Researcher: What surface does this minibinder cover on its target, an AHH domain-containing protein from Flavobacterium?

Target: MGKPKEFILNTPEDLYKKIEYYRHTVRDVLETEEAVIYARKYFDKYVKNQSFEEWWVYVKKYNVADDLNFEVHHVIPIKVLEKNQKLKDLLFWAENNGKSFEFNGLDNAMPLQKKKAAIDLNGHTNHPKYDQAMTVKLNEILGNDSYSEIRKFNEIKKLINNTKMKLENDVLLGSKDVNEIINL

Starting binder: MSYEEQIEYYAKNIDLLAKDIKKVKKSIKKTTDEEKRSAKMAKLFYLINLYGLVVKAYEKTKALDKAARQ

Predicted complex (target, then binder):
């Protein structure tokens, strides 16, 4: 039994109500102070106030994964972490030295549109070239013997943030797939 | 509404939503204020989600219309 109601489309009338709500309430408030308030409440409800794990538990509990037109992208992919012992060791060091980092949380995640549901047919796809580019950059940082553990940790956070900016500009706001983002 | 009327309604709103998504993306690119930018990002996610729902309904209704004609 699906909850919340915004994901339930049992009849054409359910969708008509959503379209008409957008047209009459949301569409015209984009650039006003009211639009800022609406958008923050919507964004805070679905993105800001949830960890990746809490969001995924929510999606599974209500069985709405197929109804969502976003995926939550691991900026450093799980597959890349699994193959990188130096990265695992560094994140363990960070935990033991009071440096907060949640690999499956907002520190390493961002929402991106599903390719199939995007107006430009671009977005989150299988991304082996991205994974390879990320591996190269991680190994450059982790293999630098002149870097302390804290320096390596800070450089990896910088890499994540710079990569988020590239993904936002080129994928979310642009026309590229994740797998085209290889100049990290 | 008939299947034909539903298909036409969905097609019109697909075009509307695609136009609005493009406008919001353009506006985000020009916005430097973080609070305003964040609000526009939230609207973009709302639109992407609604757009996908209307496209799904459009495709489903076209399939039902085709089946009803056989």
């Amino acid at each position: 039994m699906g909850k919340p109601k915004e994901f339930i489309l049992n009849t054409p009338e359910d969708l008509y109500k959503k379209i008409e709500y957008y047209r009459h309430t949301v569409r015209d408030v984009l650039e006003t102070e009211e639009a800022v308030i609406y958008a923050r409440k919507y964004f805070d409800k679905y993105v800001k106030n949830q960890s990746f794990e809490e969001w995924w538990v929510y999606v599974k509990k209500y069985n709405v994964a197929d109804d969502l037109n976003f995926e939550v992208h691991h900026v450093i992919p799980i597959k890349v972490l699994e193959k990188n012992q130096k990265l695992k060791d560094l994140l363990f060091w960070a935990e033991n030295n009071g440096k907060s980092f949640e690999f499956n949380g907002l520190d390493n995640a961002m929402p991106l549109q599903k390719k199939k549901a995007a107006i430009d047919l671009n977005g989150h796809t299988n991304h082996p070239k991205y994974d390879q580019a990320m591996t190269v950059k991680l190994n450059e940082i982790l293999g630098n013997d002149s870097y302390s553990e804290i320096r390596k940790f800070n450089e990896i956070k910088k890499l994540i943030n710079n990569t988020k900016m590239k993904l936002e500009n080129d994928v979310l706001l642009g026309s590229k797939d994740v797998n085209e983002i290889i100049n990290l | 509404m008939s299947y034909e009327e539903q298909i036409e309604y969905y097609a019109k709103n697909i075009d509307l939503l695609a136009k609005d998504i493009k406008k919001v993306k353009k506006s985000i690119k020009k916005t430097t204020d973080e609070e305003k930018r964040s609000a526009k990002m939230a609207k973009l996610f709302y639109l992407i989600n609604l757009y996908g729902l209307v496209v799904k309904a459009y495709e489903k209704t076209k399939a039902l219309d085709k089946a009803a004609r056989q």

Modeller: A largely helical surface, where hydrophobic patches mix with charged side chains. Two binder helices lie against it. All structures and binding effects here are computed, with no experimental test.

Researcher: What does K to W at position 56, in the binder's second helix, do?

Modeller: The modelled interface deteriorates sharply. K56 hydrogen-bonds to the backbone of target D66, whereas with tryptophan the binder cannot be placed reliably. A bulky ring may suit this polar spot poorly.

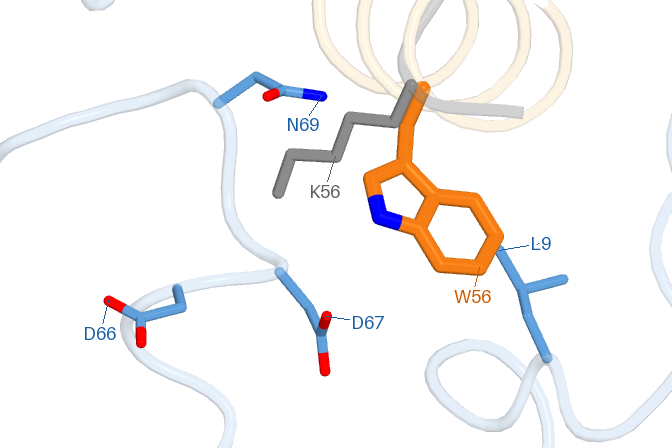
K to W at position 56, overlaid on the earlier pose near target D66 and N69, with the old side chain gray, the new orange and target residues blue. Only one of the repeated predictions is pictured each time, with dashes for its possible hydrogen bonds; some don't hold up in repeat predictions, and the text doesn't count them.

Researcher: And I to Q at position 21 with A to V at position 39?

Modeller: The pair is expected to enhance affinity and is kept. Q21, in the first helix, still rests against target I119, while the larger V39 reaches target R40 as well as V36. Binder K56 also gains a hydrogen bond to target N69. Either mutation could be responsible.

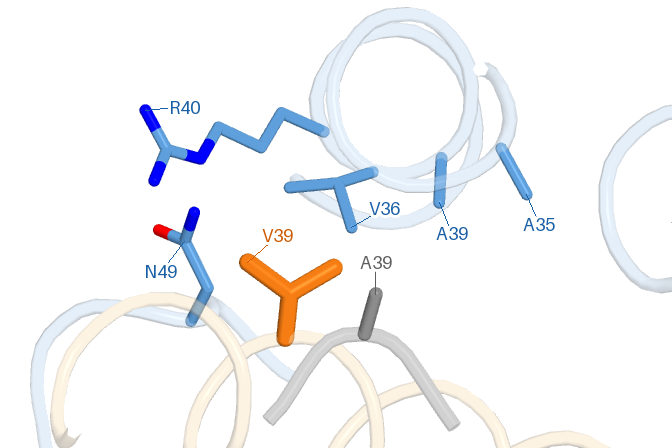
A to V at position 39, near target V36 and R40.

Researcher: What about L to N at position 53?

Modeller: The modelled interface improves, making this the best design so far. Leucine lies against target L9 and K18. Asparagine keeps the L9 contact and hydrogen-bonds to target N69, so the benefit probably comes from its amide finding a polar partner.

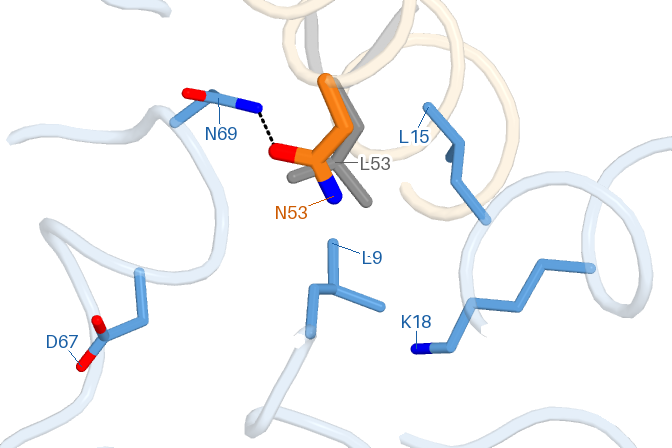
L to N at position 53, near target L9, K18 and N69.

Researcher: K to R at position 23, plus L to Y at position 50?

Modeller: They are predicted to destabilize the complex. Binder position 23 loses its salt bridge to target E31, and position 50 trades packing against target K18 and Y22 for a glancing contact with Y58. The binder shifts, possibly to accommodate the ring, and its Y9 loses its hold.

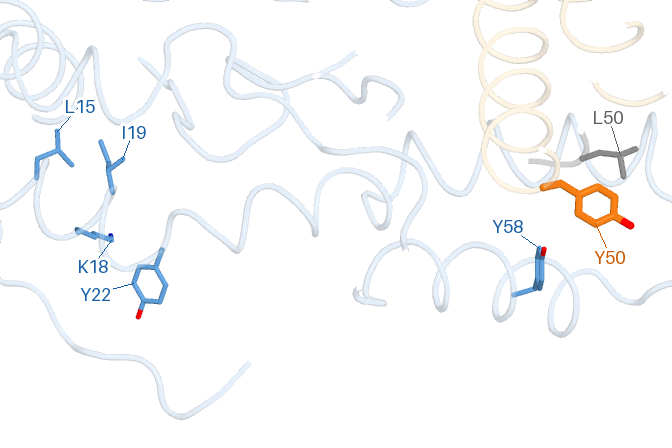
L to Y at position 50, with target K18, Y22 and Y58.

Researcher: How about L to A at position 16 and T to P at position 31?

Modeller: Expected affinity drops steeply, and no reliable binding arrangement emerges. Alanine removes most of a side chain that lies against target R23 and R27, while proline constrains a binder loop with no lasting target contact. Either could do the damage.

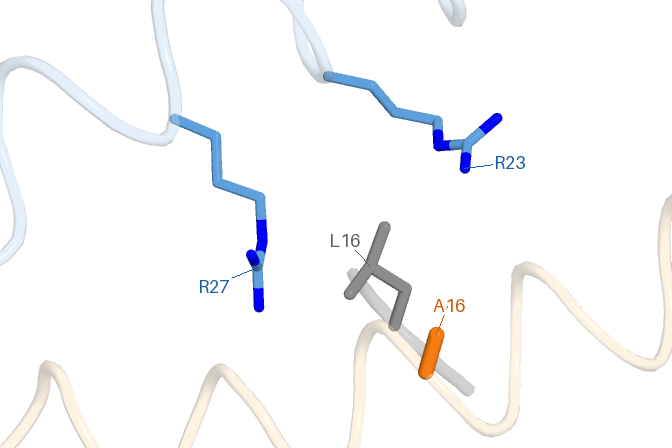
L to A at position 16, overlaid on the earlier pose near target R23 and R27.

Researcher: K to E at position 23, together with Y to F at position 46?

Modeller: Predicted affinity is essentially unchanged, so neither is kept. E23 escapes the lysine's likely repulsion from target R27 but forfeits its salt bridge to target E31. F46 retains target Y22 and adds K18 and F43, suggesting that the binder's hydroxyl is dispensable.

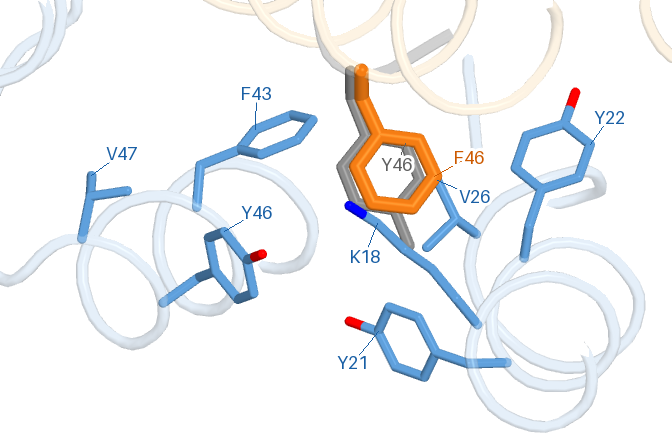
Y to F at position 46, near target K18, Y22 and F43.

Researcher: What happens with K to M at position 40?

Modeller: The modelled interface holds level, and lysine stays. K40 forms a salt bridge with target E33 and touches V36, while methionine makes no persistent contact. Those interactions apparently contribute little.

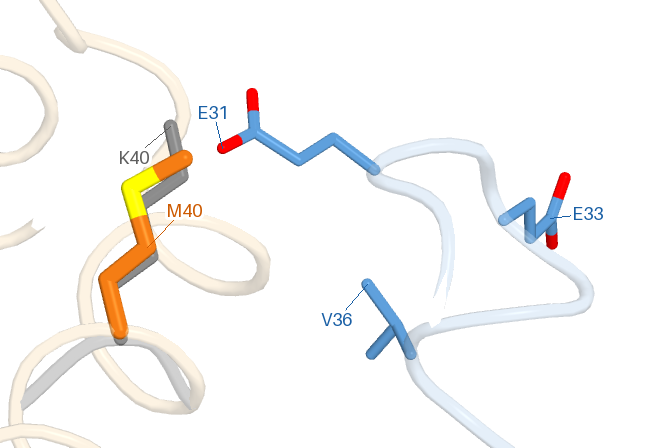
K to M at position 40, near target E33 and V36.

Researcher: And N to F at position 13?

Modeller: It leaves predicted stability about the same and is not adopted. N13 touches target I19, whereas F13 meets target W55 in a shifted pose. That contact may offset binder Y9 and Y10 leaving target I19, and Y9 losing its hydrogen bond to target E20.

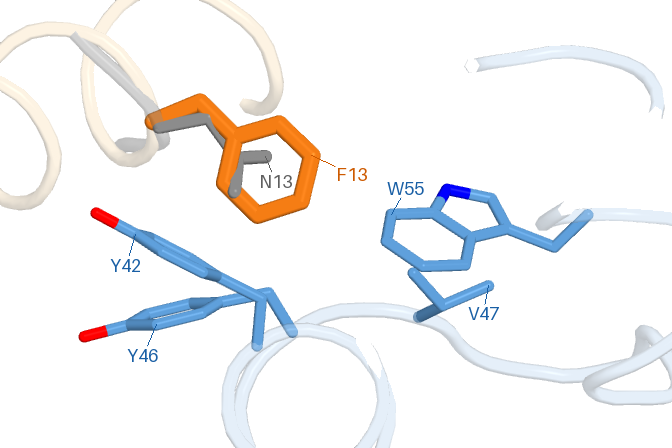
N to F at position 13, with the old binder overlaid on the new pose near target Y42 and W55.

Researcher: Y to F at position 10, with S to T at position 38?

Modeller: No real change in affinity is expected, and both are set aside. F10 covers target L15, Y16 and I19 just as tyrosine does, so the ring seems sufficient. Neither residue at position 38 steadily engages the target.

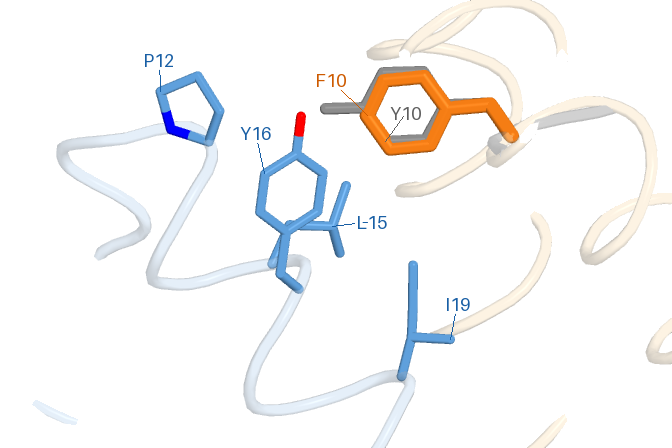
Y to F at position 10, near target L15, Y16 and I19.

Researcher: What does I to V at position 48 do?

Modeller: The complex is predicted to be about as stable, and isoleucine remains. The shorter valine keeps target F70 but loses Q113. New contacts elsewhere, including binder F45 against target W55, may compensate.

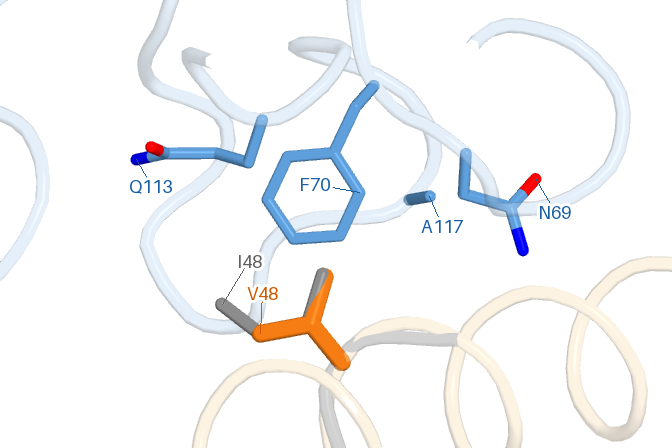
I to V at position 48, near target F70 and Q113.

Researcher: And V to Y at position 39 with K to M at position 43?

Modeller: This pair is predicted to stabilize the complex, and the candidate becomes the best design so far. Y39 keeps target V36 but loses R40. M43 gives up lysine's hydrogen bond to the backbone of target L30 and nestles against V26, L30 and A35, while binder Y46 gains target A39. Methionine plausibly suits that nonpolar patch, though its effect cannot be separated from the tyrosine's.

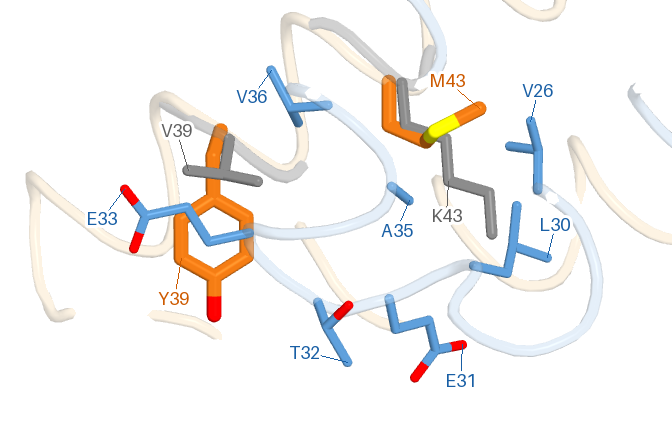
V to Y at position 39 and K to M at position 43, near target V26, L30, A35 and V36.

Researcher: How does Q to W at position 21 fare?

Modeller: It is expected to reduce affinity. Tryptophan adds target A118 to the existing I119 contact, but binder Y51 loses target A117 and binder Y46 loses target F43. Despite gains elsewhere, the large ring may disturb the surrounding fit.

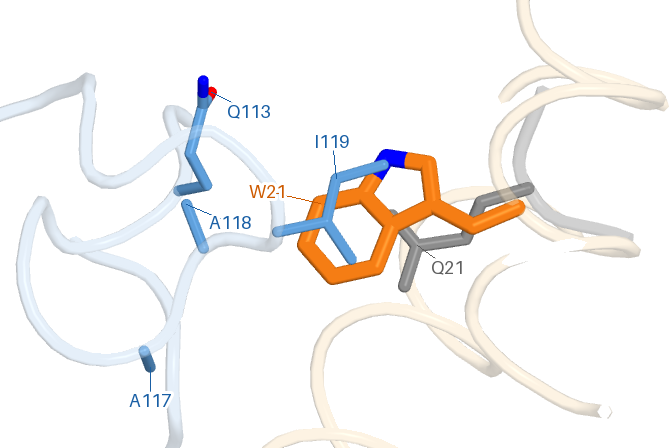
Q to W at position 21, near target A117, A118 and I119.

Researcher: Y to I at position 46?

Modeller: The modelled interface is about as good, and tyrosine is retained. Isoleucine keeps target A39 and F43 but lets go of Y22, which binder L16 picks up. A hydrophobic side chain seems adequate here without a ring.

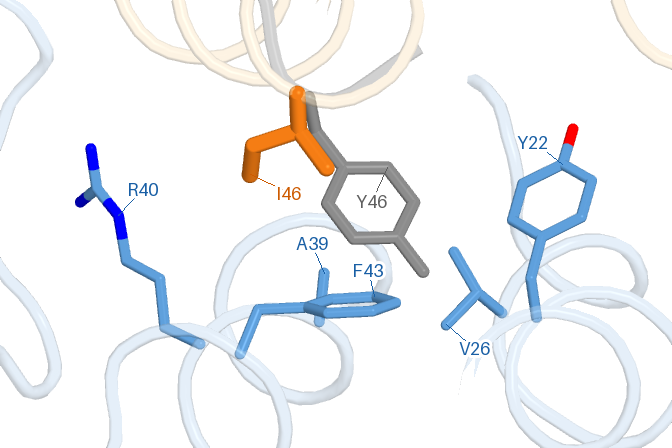
Y to I at position 46, near target Y22, A39 and F43.

Researcher: What about L to K at position 44 and N to F at position 53?

Modeller: They are predicted to destabilize the complex severely, leaving no dependable pose. Lysine puts a charge where L44 grazes the nonpolar target residues L172 and L173, and phenylalanine cannot make N53's hydrogen bond to target N69. Both are plausible causes.

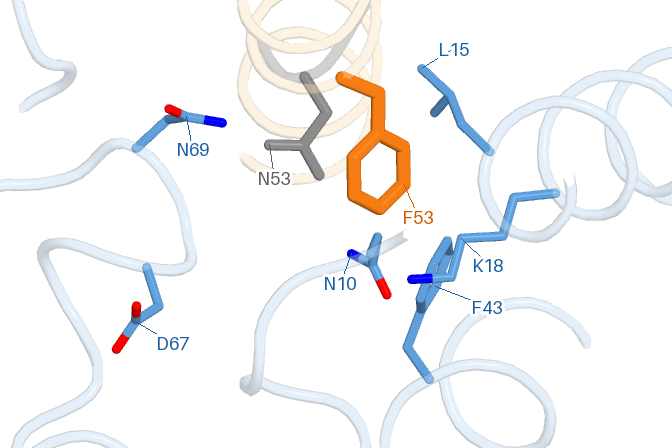
N to F at position 53, overlaid on the earlier pose near target K18 and N69.

Researcher: L to Q at position 16, alongside A to Y at position 42?

Modeller: Expected affinity hardly moves, so neither carries forward. Q16 keeps target R27 and exchanges R23 for Y22. Where A42 only brushes target R40, tyrosine spreads across V36, R40, F52 and W55. The contacts do not explain why this brings no gain.

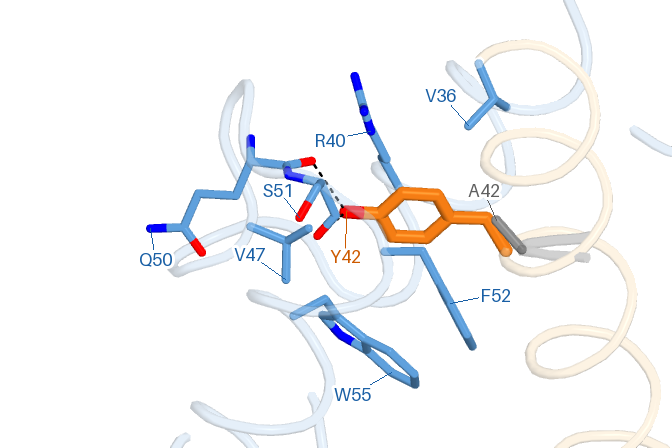
A to Y at position 42, near target V36, R40, F52 and W55.

Researcher: And F to Y at position 45 with V to K at position 54?

Modeller: The modelled interface deteriorates greatly. Y45 hydrogen-bonds to the backbone of target P111 but loses F52, and K54 abandons valine's contact with target I19. The binder shifts and its Y9 disengages. Added polarity at either hydrophobic site may be to blame.

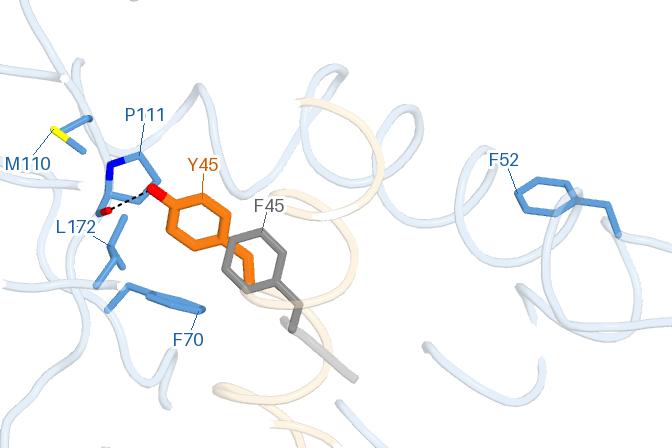
F to Y at position 45, near target F52, F70 and P111.

Researcher: R to Q at position 37, plus Y to V at position 51?

Modeller: These are expected to reduce affinity substantially. Neutral Q37 loses the salt bridge to target E168, and V51 touches target L121 instead of A117 and I119. Binder Q21 and K22 also leave I119, so both lost charge pairing and looser packing on that target loop could matter.

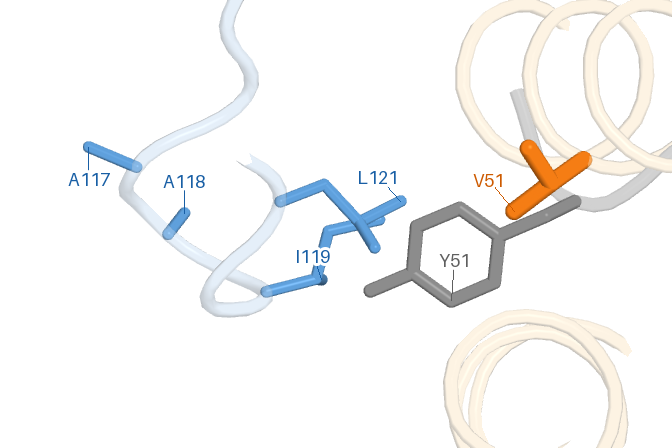
Y to V at position 51, near target A117, I119 and L121.

Researcher: Which candidate is best overall?

Modeller: The one carrying Q21, Y39, M43 and N53. Its interface is confidently modelled and greatly improved over the start.

Its sequence is: MSYEEQIEYYAKNIDLLAKDQKKVKKSIKKTTDEEKRSYKMAMLFYLINLYGNVVKAYEKTKALDKAARQ

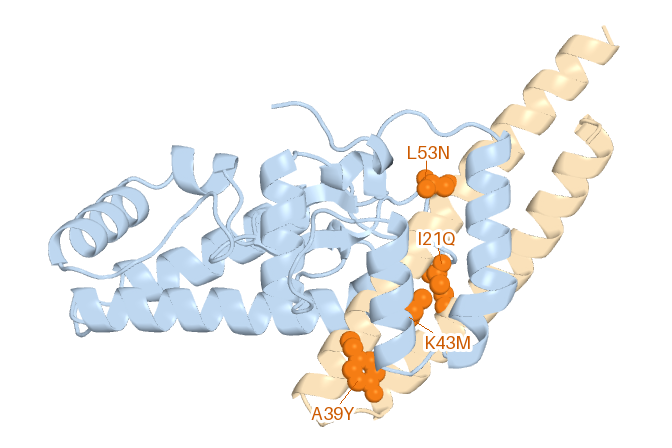
The final complex, with the target pale blue, the binder pale orange and side chains that differ from the start as orange spheres.

Researcher: So what does this target want from a binder?

Modeller: The predictions favor hydrophobic packing supported by well-placed polar partners. On the binder's first helix, that means rings at 9 and 10 against the target's I19 patch, with D20, never varied here, pairing with target R27. On the second, it means M43 against target V26 and L30, F45 and a branched nonpolar residue at 48 around target F70, a hydrophobic residue at 46, Y51 against target I119, and V54 against target I19. Binder R37 pairs with target E168, and binder N53 hydrogen-bonds to target N69. Of the retained mutations, only N53 shows its benefit in isolation.

The predictions disfavor tryptophan at binder positions 21 and 56. Paired mutations also suggest avoiding charge at 44 or 54, tyrosine at 45 or 50, proline at 31, and much smaller side chains at 16 or 51. Extra contacts alone do not reliably improve the modelled interface.